# An antibody Fv against a helical face of Cas2

A lysine projects from a helix of the CRISPR-associated endoribonuclease Cas2, offering a binder both a charged tip and a long hydrocarbon stem. The antibody variants below are built around it. All structures here are modeled, so every effect on binding is a prediction rather than a measurement.

Target sequence: MHVIIVYDVAEERVNKVNKFLRSYLHWIQNSVFRGDITQSQLQAIKDGIKGIIEEDYDSVTIYVLPSEKYLKVINIGIEKGTTDMIF

Starting Fv: VH: QVQLVQSGAEVKKPGSSVKVSCKASGYIDKTNPTNWVRQAPGQGLEYLGEIFAHADMANYNEKFKGRVTITADKSTSTAYMELSSLRSEDTAVYYCARDDDDPGGDLVAMGVWGQGTMVTVSS VL: DVVMTQSPLSLPVTLGQPASISCRSSQSVLSDRGQNFLYWFQQRPGQSPRRLIYQGSNRDSGVPDRFSGSGSGTDFTLKISRVEAEDVGVYYCMQDGELPSTFGQGTKLEIK

In silico complex, binder last:
């Protein structure tokens, strides 16, 4: 599946969320990651995020698509992140 | 304030395995990863991998291609690194290093280091 | 993997004189929040590494103010304004913006 993760997390936790998500996903722009993952990886991401955030104050939204083919990207202005890196 | 104490030096034969422990004392955010880094005699630092103990998630440097296993025991605040199929070139000091928080409370890399564990692989 | 290249690899310095160590990454280590995931470590003879600088330019607590870090993106510098005898050791830059974390080759600082 292809996922897009968008988060609004307090300053003292944002680098923790960022470092955790880079294990599975690619940075796209401010507080936005995406990539191809399995169902087990999605569950690990959810559990890991819950351990980092304060659910009363922070927001994390996961958009799930069957594959990247269903994602149409339109970029207007400066392109921030790239998905061309292989790691 | 925070200390990482590693297990003692080991002498191993080629083809065997070694498991190094790293016990944390003092406060570090439980979501901060523990890293493993090694240094062969007279050489530089080499990253082996990391573990996010709260999610039981480990990431590895591909160079070690399945020879490294990193685990954690949250109840004892201890991380473990196991290196299998030992070779003479695996002779090194093995360090654990834990990410800590900056003054604003957010994550910064490898602020706390263990004392190192010498692993000698010889026939 | 992000390649970290240090220069020089050997740095003999006269006591009281400045020292400068360069670190270049093969790709930018600048985050979306404008933070550089670039770190400097000191390893004195026979000791574990010690972090000096985090995120390019921030000095750790207890690190003397004669140490400073500068640069952004791909080019970084560690400066010691006045080298003291206790500064002898090997200095490493490290990036933590991309897995795996990678270190420079090290710069051996010696008193001549």
């Amino acid at each position: 599946m292809h996922v897009i993760i968008v988060y609004d997390v307090a300053e003292e936790r944002v680098n923790k969320v960022n470092k955790f998500l880079r294990s599975y996903l690619h940075w796209i722009q401010n507080s936005v990651f995406r990539g191809d993952i399995t169902q087990s990886q999605l569950q690990a991401i959810k559990d890991g995020i819950k351990g980092i955030i304060e659910e009363d104050y922070d927001s994390v939204t996961i958009y799930v698509l069957p594959s990247e083919k269903y994602l149409k990207v339109i970029n207007i202005g400066i392109e921030k992140g790239t998905t061309d890196m292989i790691f | 304030q925070v200390q990482l104490v590693q297990s003692g030096a080991e002498v191993k034969k080629p083809g065997s395995s070694v498991k190094v422990s790293c016990k944390a004392s003092g406060y570090i955010d439980k979501t901060n990863p523990t890293n493993w880094v090694r240094q062969a005699p007279g050489q530089g630092l080499e990253y082996l991998g990391e573990i996010f103990a709260h999610a039981d998630m480990a990431n590895y440097n591909e160079k070690f291609k399945g020879r490294v296993t990193i685990t954690a025991d949250k109840s004892t605040s201890t991380a473990y690194m196991e290196l299998s199929s030992l070779r003479s070139e695996d002779t090194a000091v093995y360090y654990c290093a834990r990410d800590d928080d900056d003054p604003g409370g957010d994550l910064v890399a490898m602020g706390v280091w263990g004392q190192g564990t010498m692993v000698t692989v010889s026939s | 993997d992000v390649v970290m290249t240090q220069s020089p690899l050997s740095l003999p310095v006269t006591l009281g004189q400045p020292a400068s160590i360069s670190c270049r990454s093969s790709q930018s280590v600048l985050s979306d929040r404008g933070q550089n995931f670039l770190y400097w470590f000191q390893q004195r003879p026979g000791q574990s590494p010690r972090r000096l600088i985090y995120q390019g330019s921030n000095r750790d607590s207890g690190v003397p103010d004669r140490f400073s870090g500068s640069g952004s993106g791909t080019d970084f510098t560690l400066k010691i304004s006045r080298v003291e005898a206790e500064d002898v050791g090997v200095y490493y830059c490290m990036q933590d913006g991309e897995l795996p974390s990678t270190f420079g080759q090290g710069t051996k600082l010696e008193i001549k």

Numbering is sequential along each chain. The prefixes H: and L: mark the binder's heavy and light chains, and unprefixed residues belong to Cas2.

The lysine, Lys19, starts in salt bridges with H:Asp99 and L:Asp96. Its helix also carries the polar Asn15, Lys16 and Arg22 and the aromatic Phe20 and Tyr24. Each round mutates the incumbent, the best design so far, and only a predicted gain is carried forward.

## The heavy-chain loops over the central helix

In round 1, H:L107G gives a predicted loss. The CDR-H3 leucine lies against Asn15, Lys16 and Lys19, whereas the glycine variant cannot be placed reliably on Cas2. Removing the side chain probably uncovers the lysine stems and loosens the loop.

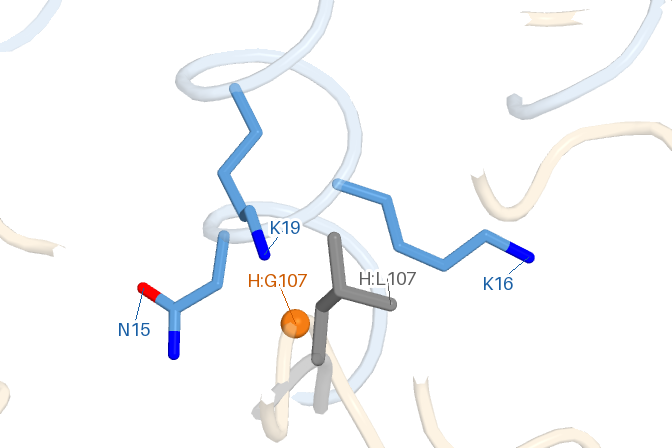
H:L107G is shown with the old side chain in gray, the new residue in orange, and the target's Asn15, Lys16 and Lys19 in blue. Only one of the repeated predictions is pictured each time, with dashes for its possible hydrogen bonds; only those that persist from model to model count as bonds in the text.

Round 2 combines H:M57I with H:D106Y, and the result is a predicted loss. H:Met57 in CDR-H2 rests on Phe20, Ser23 and Tyr24, while H:Asp106 in CDR-H3 hydrogen-bonds to Asn15 and the Lys16 backbone. The variant has no dependable binding geometry. Either the branched isoleucine or the bulky tyrosine could be responsible.

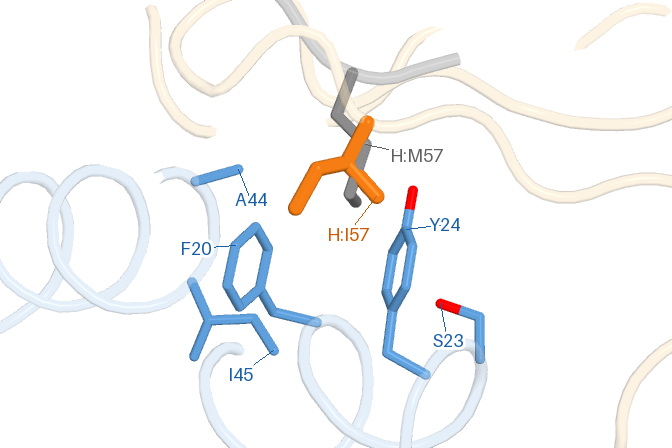
H:M57I appears beside Phe20, Ser23, Tyr24, Ala44 and Ile45.

## CDR-L1 and the aromatic patch

Round 3, L:S31N, brings a predicted gain and becomes the incumbent. The CDR-L1 serine has no lasting contact with Cas2, and the longer asparagine just grazes Asn15. Elsewhere, H:Thr31 acquires a hydrogen bond to Lys16. These small changes do not clearly explain the improvement.

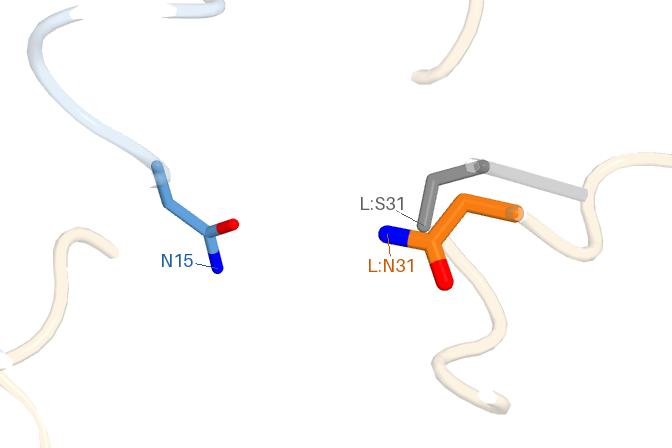
L:S31N is drawn with the target's Asn15.

With H:M57H in round 4, predicted binding is essentially unchanged. Methionine contacts Phe20 and Tyr24 in the incumbent. Histidine gives up Phe20 but stays against Tyr24 and hydrogen-bonds to both Ser23 and Tyr24. Polar contacts appear to compensate for the lost nonpolar one, and methionine stays.

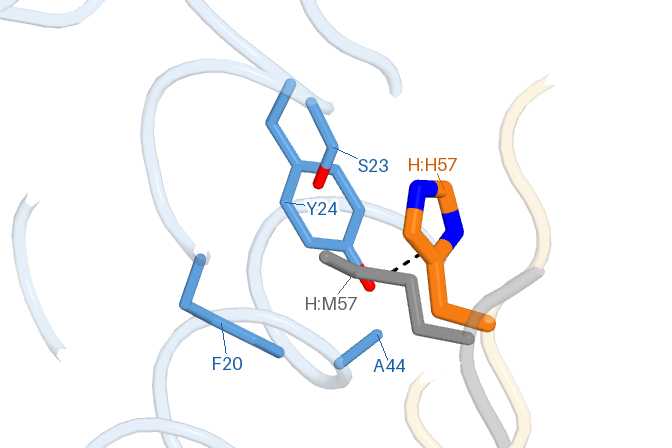
H:M57H is shown among Phe20, Ser23, Tyr24 and Ala44.

Round 5 introduces L:R33M, at a predicted loss. Both side chains lean on Val14, but the hydrogen bond from H:Thr31 to Lys16 disappears. Since local packing survives, the missing charge may matter: arginine plausibly suits a helix end that carries Glu11 and Glu12.

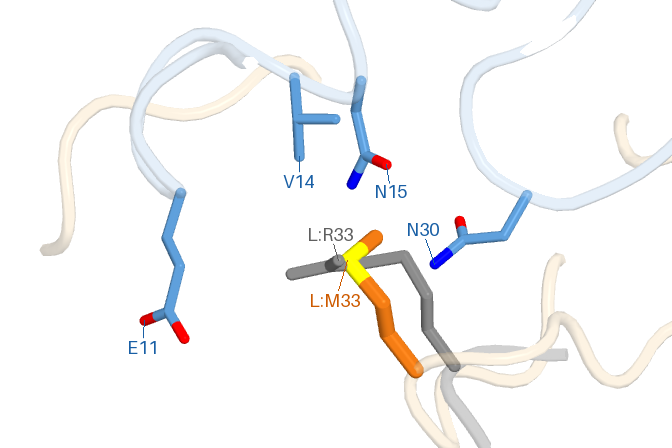
L:R33M appears with Glu11, Val14, Asn15 and Asn30.

## CDR-H2 and the CDR3 loops

In round 6, H:N59R and H:L107F together produce a large predicted loss. H:Asn59 sits against Ser23, and H:Leu107 spans Asn15, Lys16 and Lys19. With both enlarged, no credible complex emerges. Crowding against the helix is a reasonable guess, although the two effects cannot be separated.

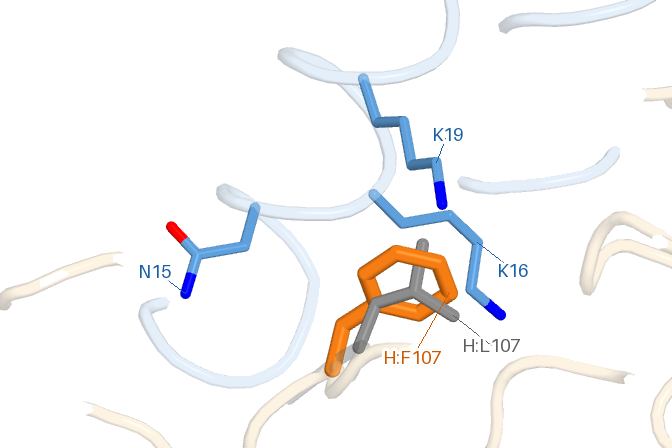
H:L107F is drawn against Asn15, Lys16 and Lys19.

H:H54Q, in round 7, causes a large predicted loss. The histidine reaches from Phe20 to Gly48 and Ile52 on a neighboring helix and hydrogen-bonds to the Gly48 backbone. The glutamine variant's placement is uncertain. Glutamine can also donate a hydrogen bond, so the flat, rigid ring may be what suits the surface left open by the target's glycine.

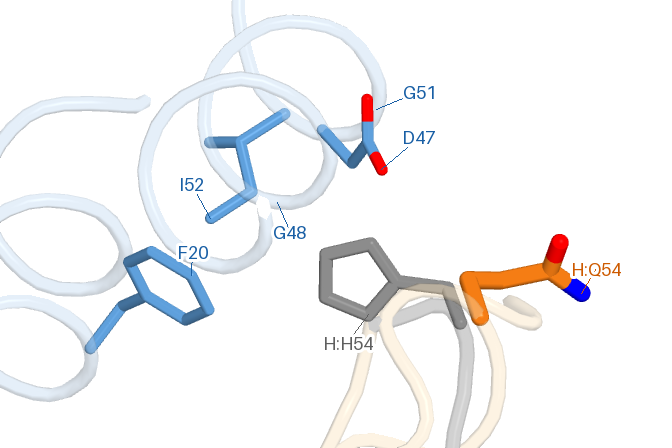
H:H54Q is shown with Phe20, Asp47, Gly48, Gly51 and Ile52.

Round 8 tests H:G104I and leaves the prediction about level. The CDR-H3 glycine only brushes Glu12, and isoleucine merely skims Glu11 and Glu12, so glycine is retained. The bond from H:Thr31 to Lys16 is lost here too, which suggests that it is not decisive alone.

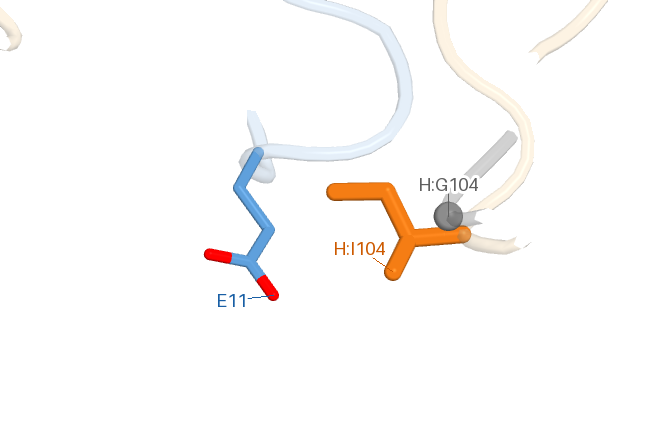
H:G104I appears near Glu11.

In round 9, L:G97P makes no appreciable predicted difference. Glycine in CDR-L3 scarcely reaches Arg22, whereas proline hydrogen-bonds to it through the binder's backbone and rests on Ile86. L:Asn31 also gains a hydrogen bond to the Phe87 backbone. Contacts with the possibly mobile end of Cas2 may be worth little, and the incumbent stands.

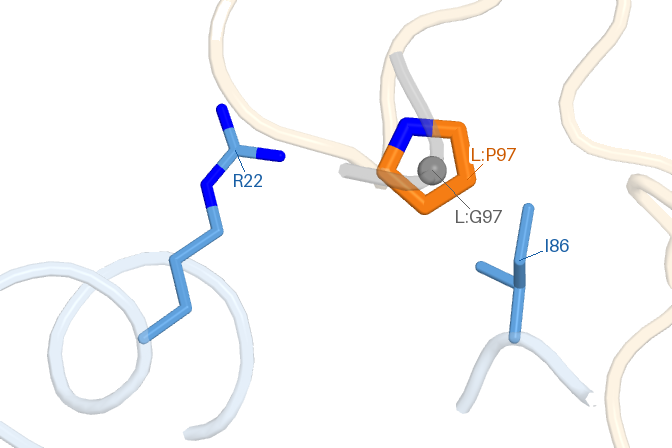
L:G97P is drawn with Arg22 and Ile86.

## Around Phe20 and the Asn30 loop

Round 10 makes H:F52M, and a large predicted loss follows. The CDR-H2 phenylalanine lies against Lys19 and Phe20, where a ring can cover both a lysine stem and an aromatic neighbor. With methionine, the Fv finds no well-defined position. Hydrophobicity alone seems insufficient without the ring's breadth and rigidity.

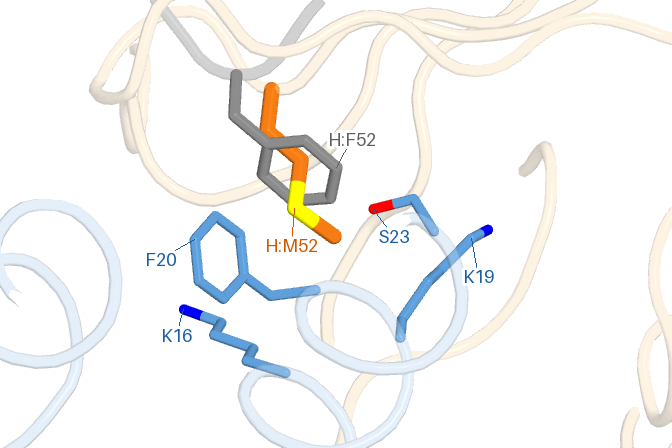
H:F52M is shown beside Lys16, Lys19, Phe20 and Ser23.

For H:M57Y in round 11, the outcome is a predicted loss. Tyrosine keeps methionine's contacts with Phe20 and Tyr24 and adds Ser23, but H:Leu107 loses touch with Asn15. The contacts offer no clear cause. Because histidine is tolerated here, tyrosine's greater size is a likelier problem than its ring or polarity.

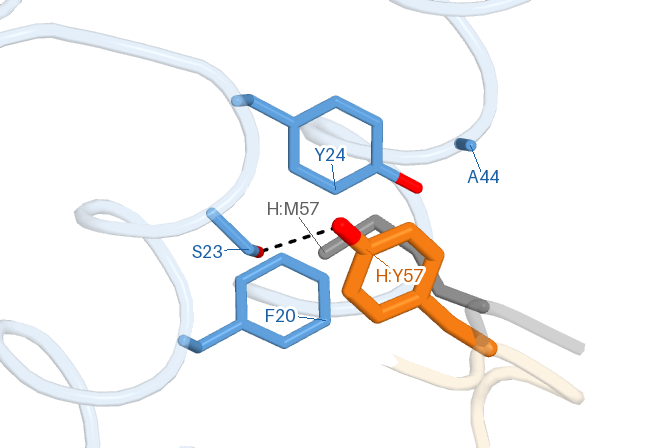
H:M57Y appears among Phe20, Ser23, Tyr24 and Ala44.

Round 12 pairs H:F52T with L:D32Q and incurs a large predicted loss. In the incumbent, H:Phe52 covers Lys19 and Phe20, and L:Asp32 meets Asn30 in a target loop. The variant's modeled complex is too uncertain to interpret. Losing the ring could suffice, as round 10 suggests, so the glutamine's own effect remains unknown.

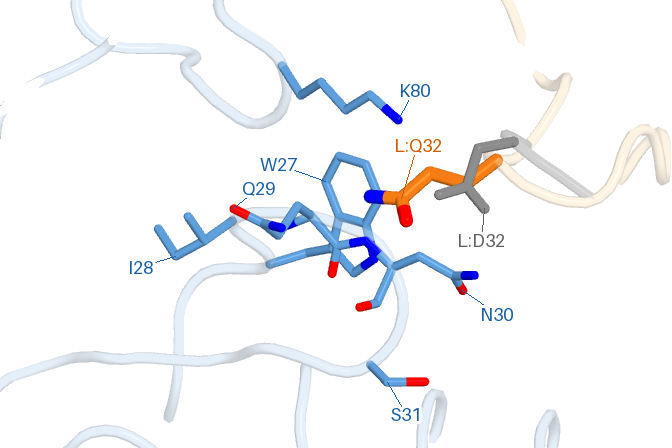
L:D32Q, overlaid on the incumbent's pose, is drawn with Trp27, Ile28, Gln29, Asn30, Ser31 and Lys80.

## Along the helix from Asn15 to Arg22

In round 13, H:D106T yields a predicted gain and joins L:S31N in the incumbent. Aspartate hydrogen-bonds to the side chain and backbone of Asn15. Threonine keeps only the packing, and H:Leu107 also loses its contact with Asn15. A carboxylate is costly to strip of water and may be repelled by Glu11 and Glu12, so a small neutral residue could fit better despite forming fewer bonds.

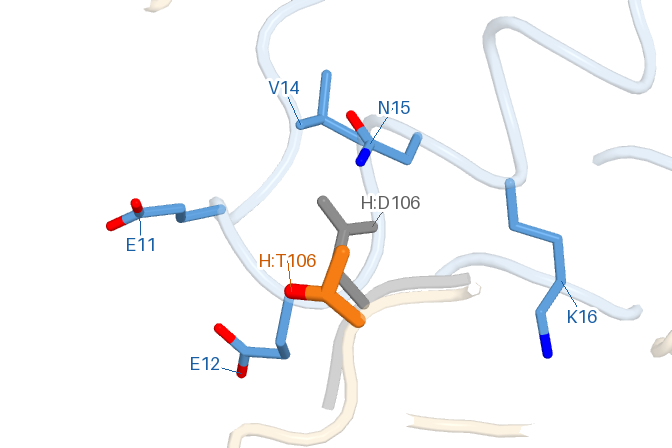
H:D106T is shown with Glu11, Glu12, Val14, Asn15 and Lys16.

Round 14, H:A55W, ends in a large predicted loss. Alanine's methyl group sits directly against Phe20, and the tryptophan variant adopts no convincing bound arrangement. There is probably too little room for an indole where CDR-H2 meets the two helices.

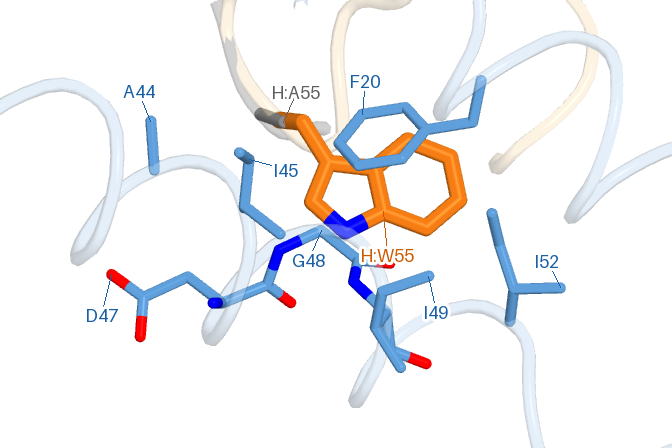
H:A55W, overlaid on the incumbent's pose, appears with Phe20, Ala44, Ile45, Gly48 and Ile52.

Round 15 combines H:E50S and L:G97D for a predicted gain, and both are kept. Serine gives up the glutamate's salt bridge with Lys19 and makes no stable contact. L:Asp97 turns glycine's faint touch on Arg22 into a hydrogen bond from the binder's backbone. Meanwhile, H:Asn59 loses a hydrogen bond to Ser23, and L:Asp96 loses its salt bridge with Arg22. Moving a negative charge from the already well-paired Lys19 toward Arg22 may help, but neither mutation is tested alone.

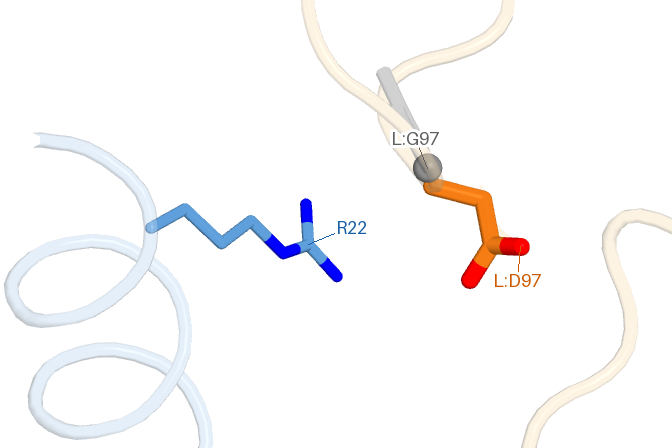
L:G97D is drawn beside Arg22.

## The assembled interface

The best design carries L:S31N, H:D106T, H:E50S and L:G97D. It shows a large predicted gain over the start, and its interface is modeled with moderate confidence.

Final Fv: VH: QVQLVQSGAEVKKPGSSVKVSCKASGYIDKTNPTNWVRQAPGQGLEYLGSIFAHADMANYNEKFKGRVTITADKSTSTAYMELSSLRSEDTAVYYCARDDDDPGGTLVAMGVWGQGTMVTVSS VL: DVVMTQSPLSLPVTLGQPASISCRSSQSVLNDRGQNFLYWFQQRPGQSPRRLIYQGSNRDSGVPDRFSGSGSGTDFTLKISRVEAEDVGVYYCMQDDELPSTFGQGTKLEIK

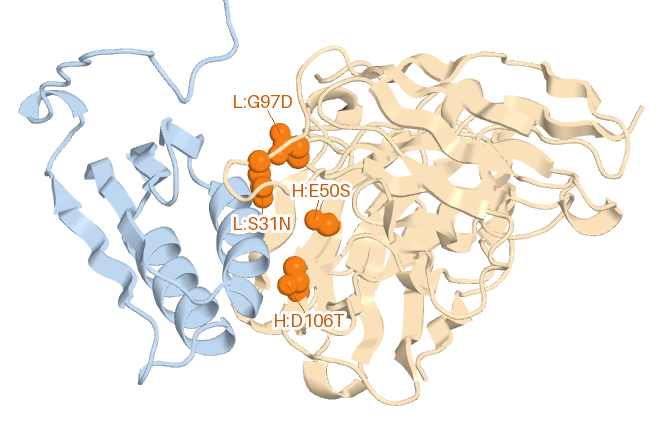
The final complex shows Cas2 in pale blue and the Fv in pale orange, with side chains that differ from the start as orange spheres.

## What Cas2 wants from a binder

The predictions favor a closely fitted CDR-H2 around Phe20. That means an aromatic ring at H:Phe52, histidine's ring and hydrogen bond at H:His54, and a small side chain at H:Ala55. Flexible H:Met57 suits the patch by Tyr24, where histidine does about as well.

Along the polar stretch, the favored design pairs H:Asp29 with Lys16, and H:Asp99 and L:Asp96 with Lys19, although no round varies these acids. H:Leu107 covers the lysine stems, and the CDR-L3 backbone holds Arg22. Near Asn15, the predictions prefer neutral, polar H:Thr106 and L:Asn31, with charged L:Arg33 beside Val14.

They disfavor removing the CDR-H2 rings, placing large aromatics at H:Ala55 or H:Met57, and stripping away the side chain of H:Leu107. Extra contacts at the rim bring no predicted benefit, so shape and charge placement appear to be better guides than added bonds.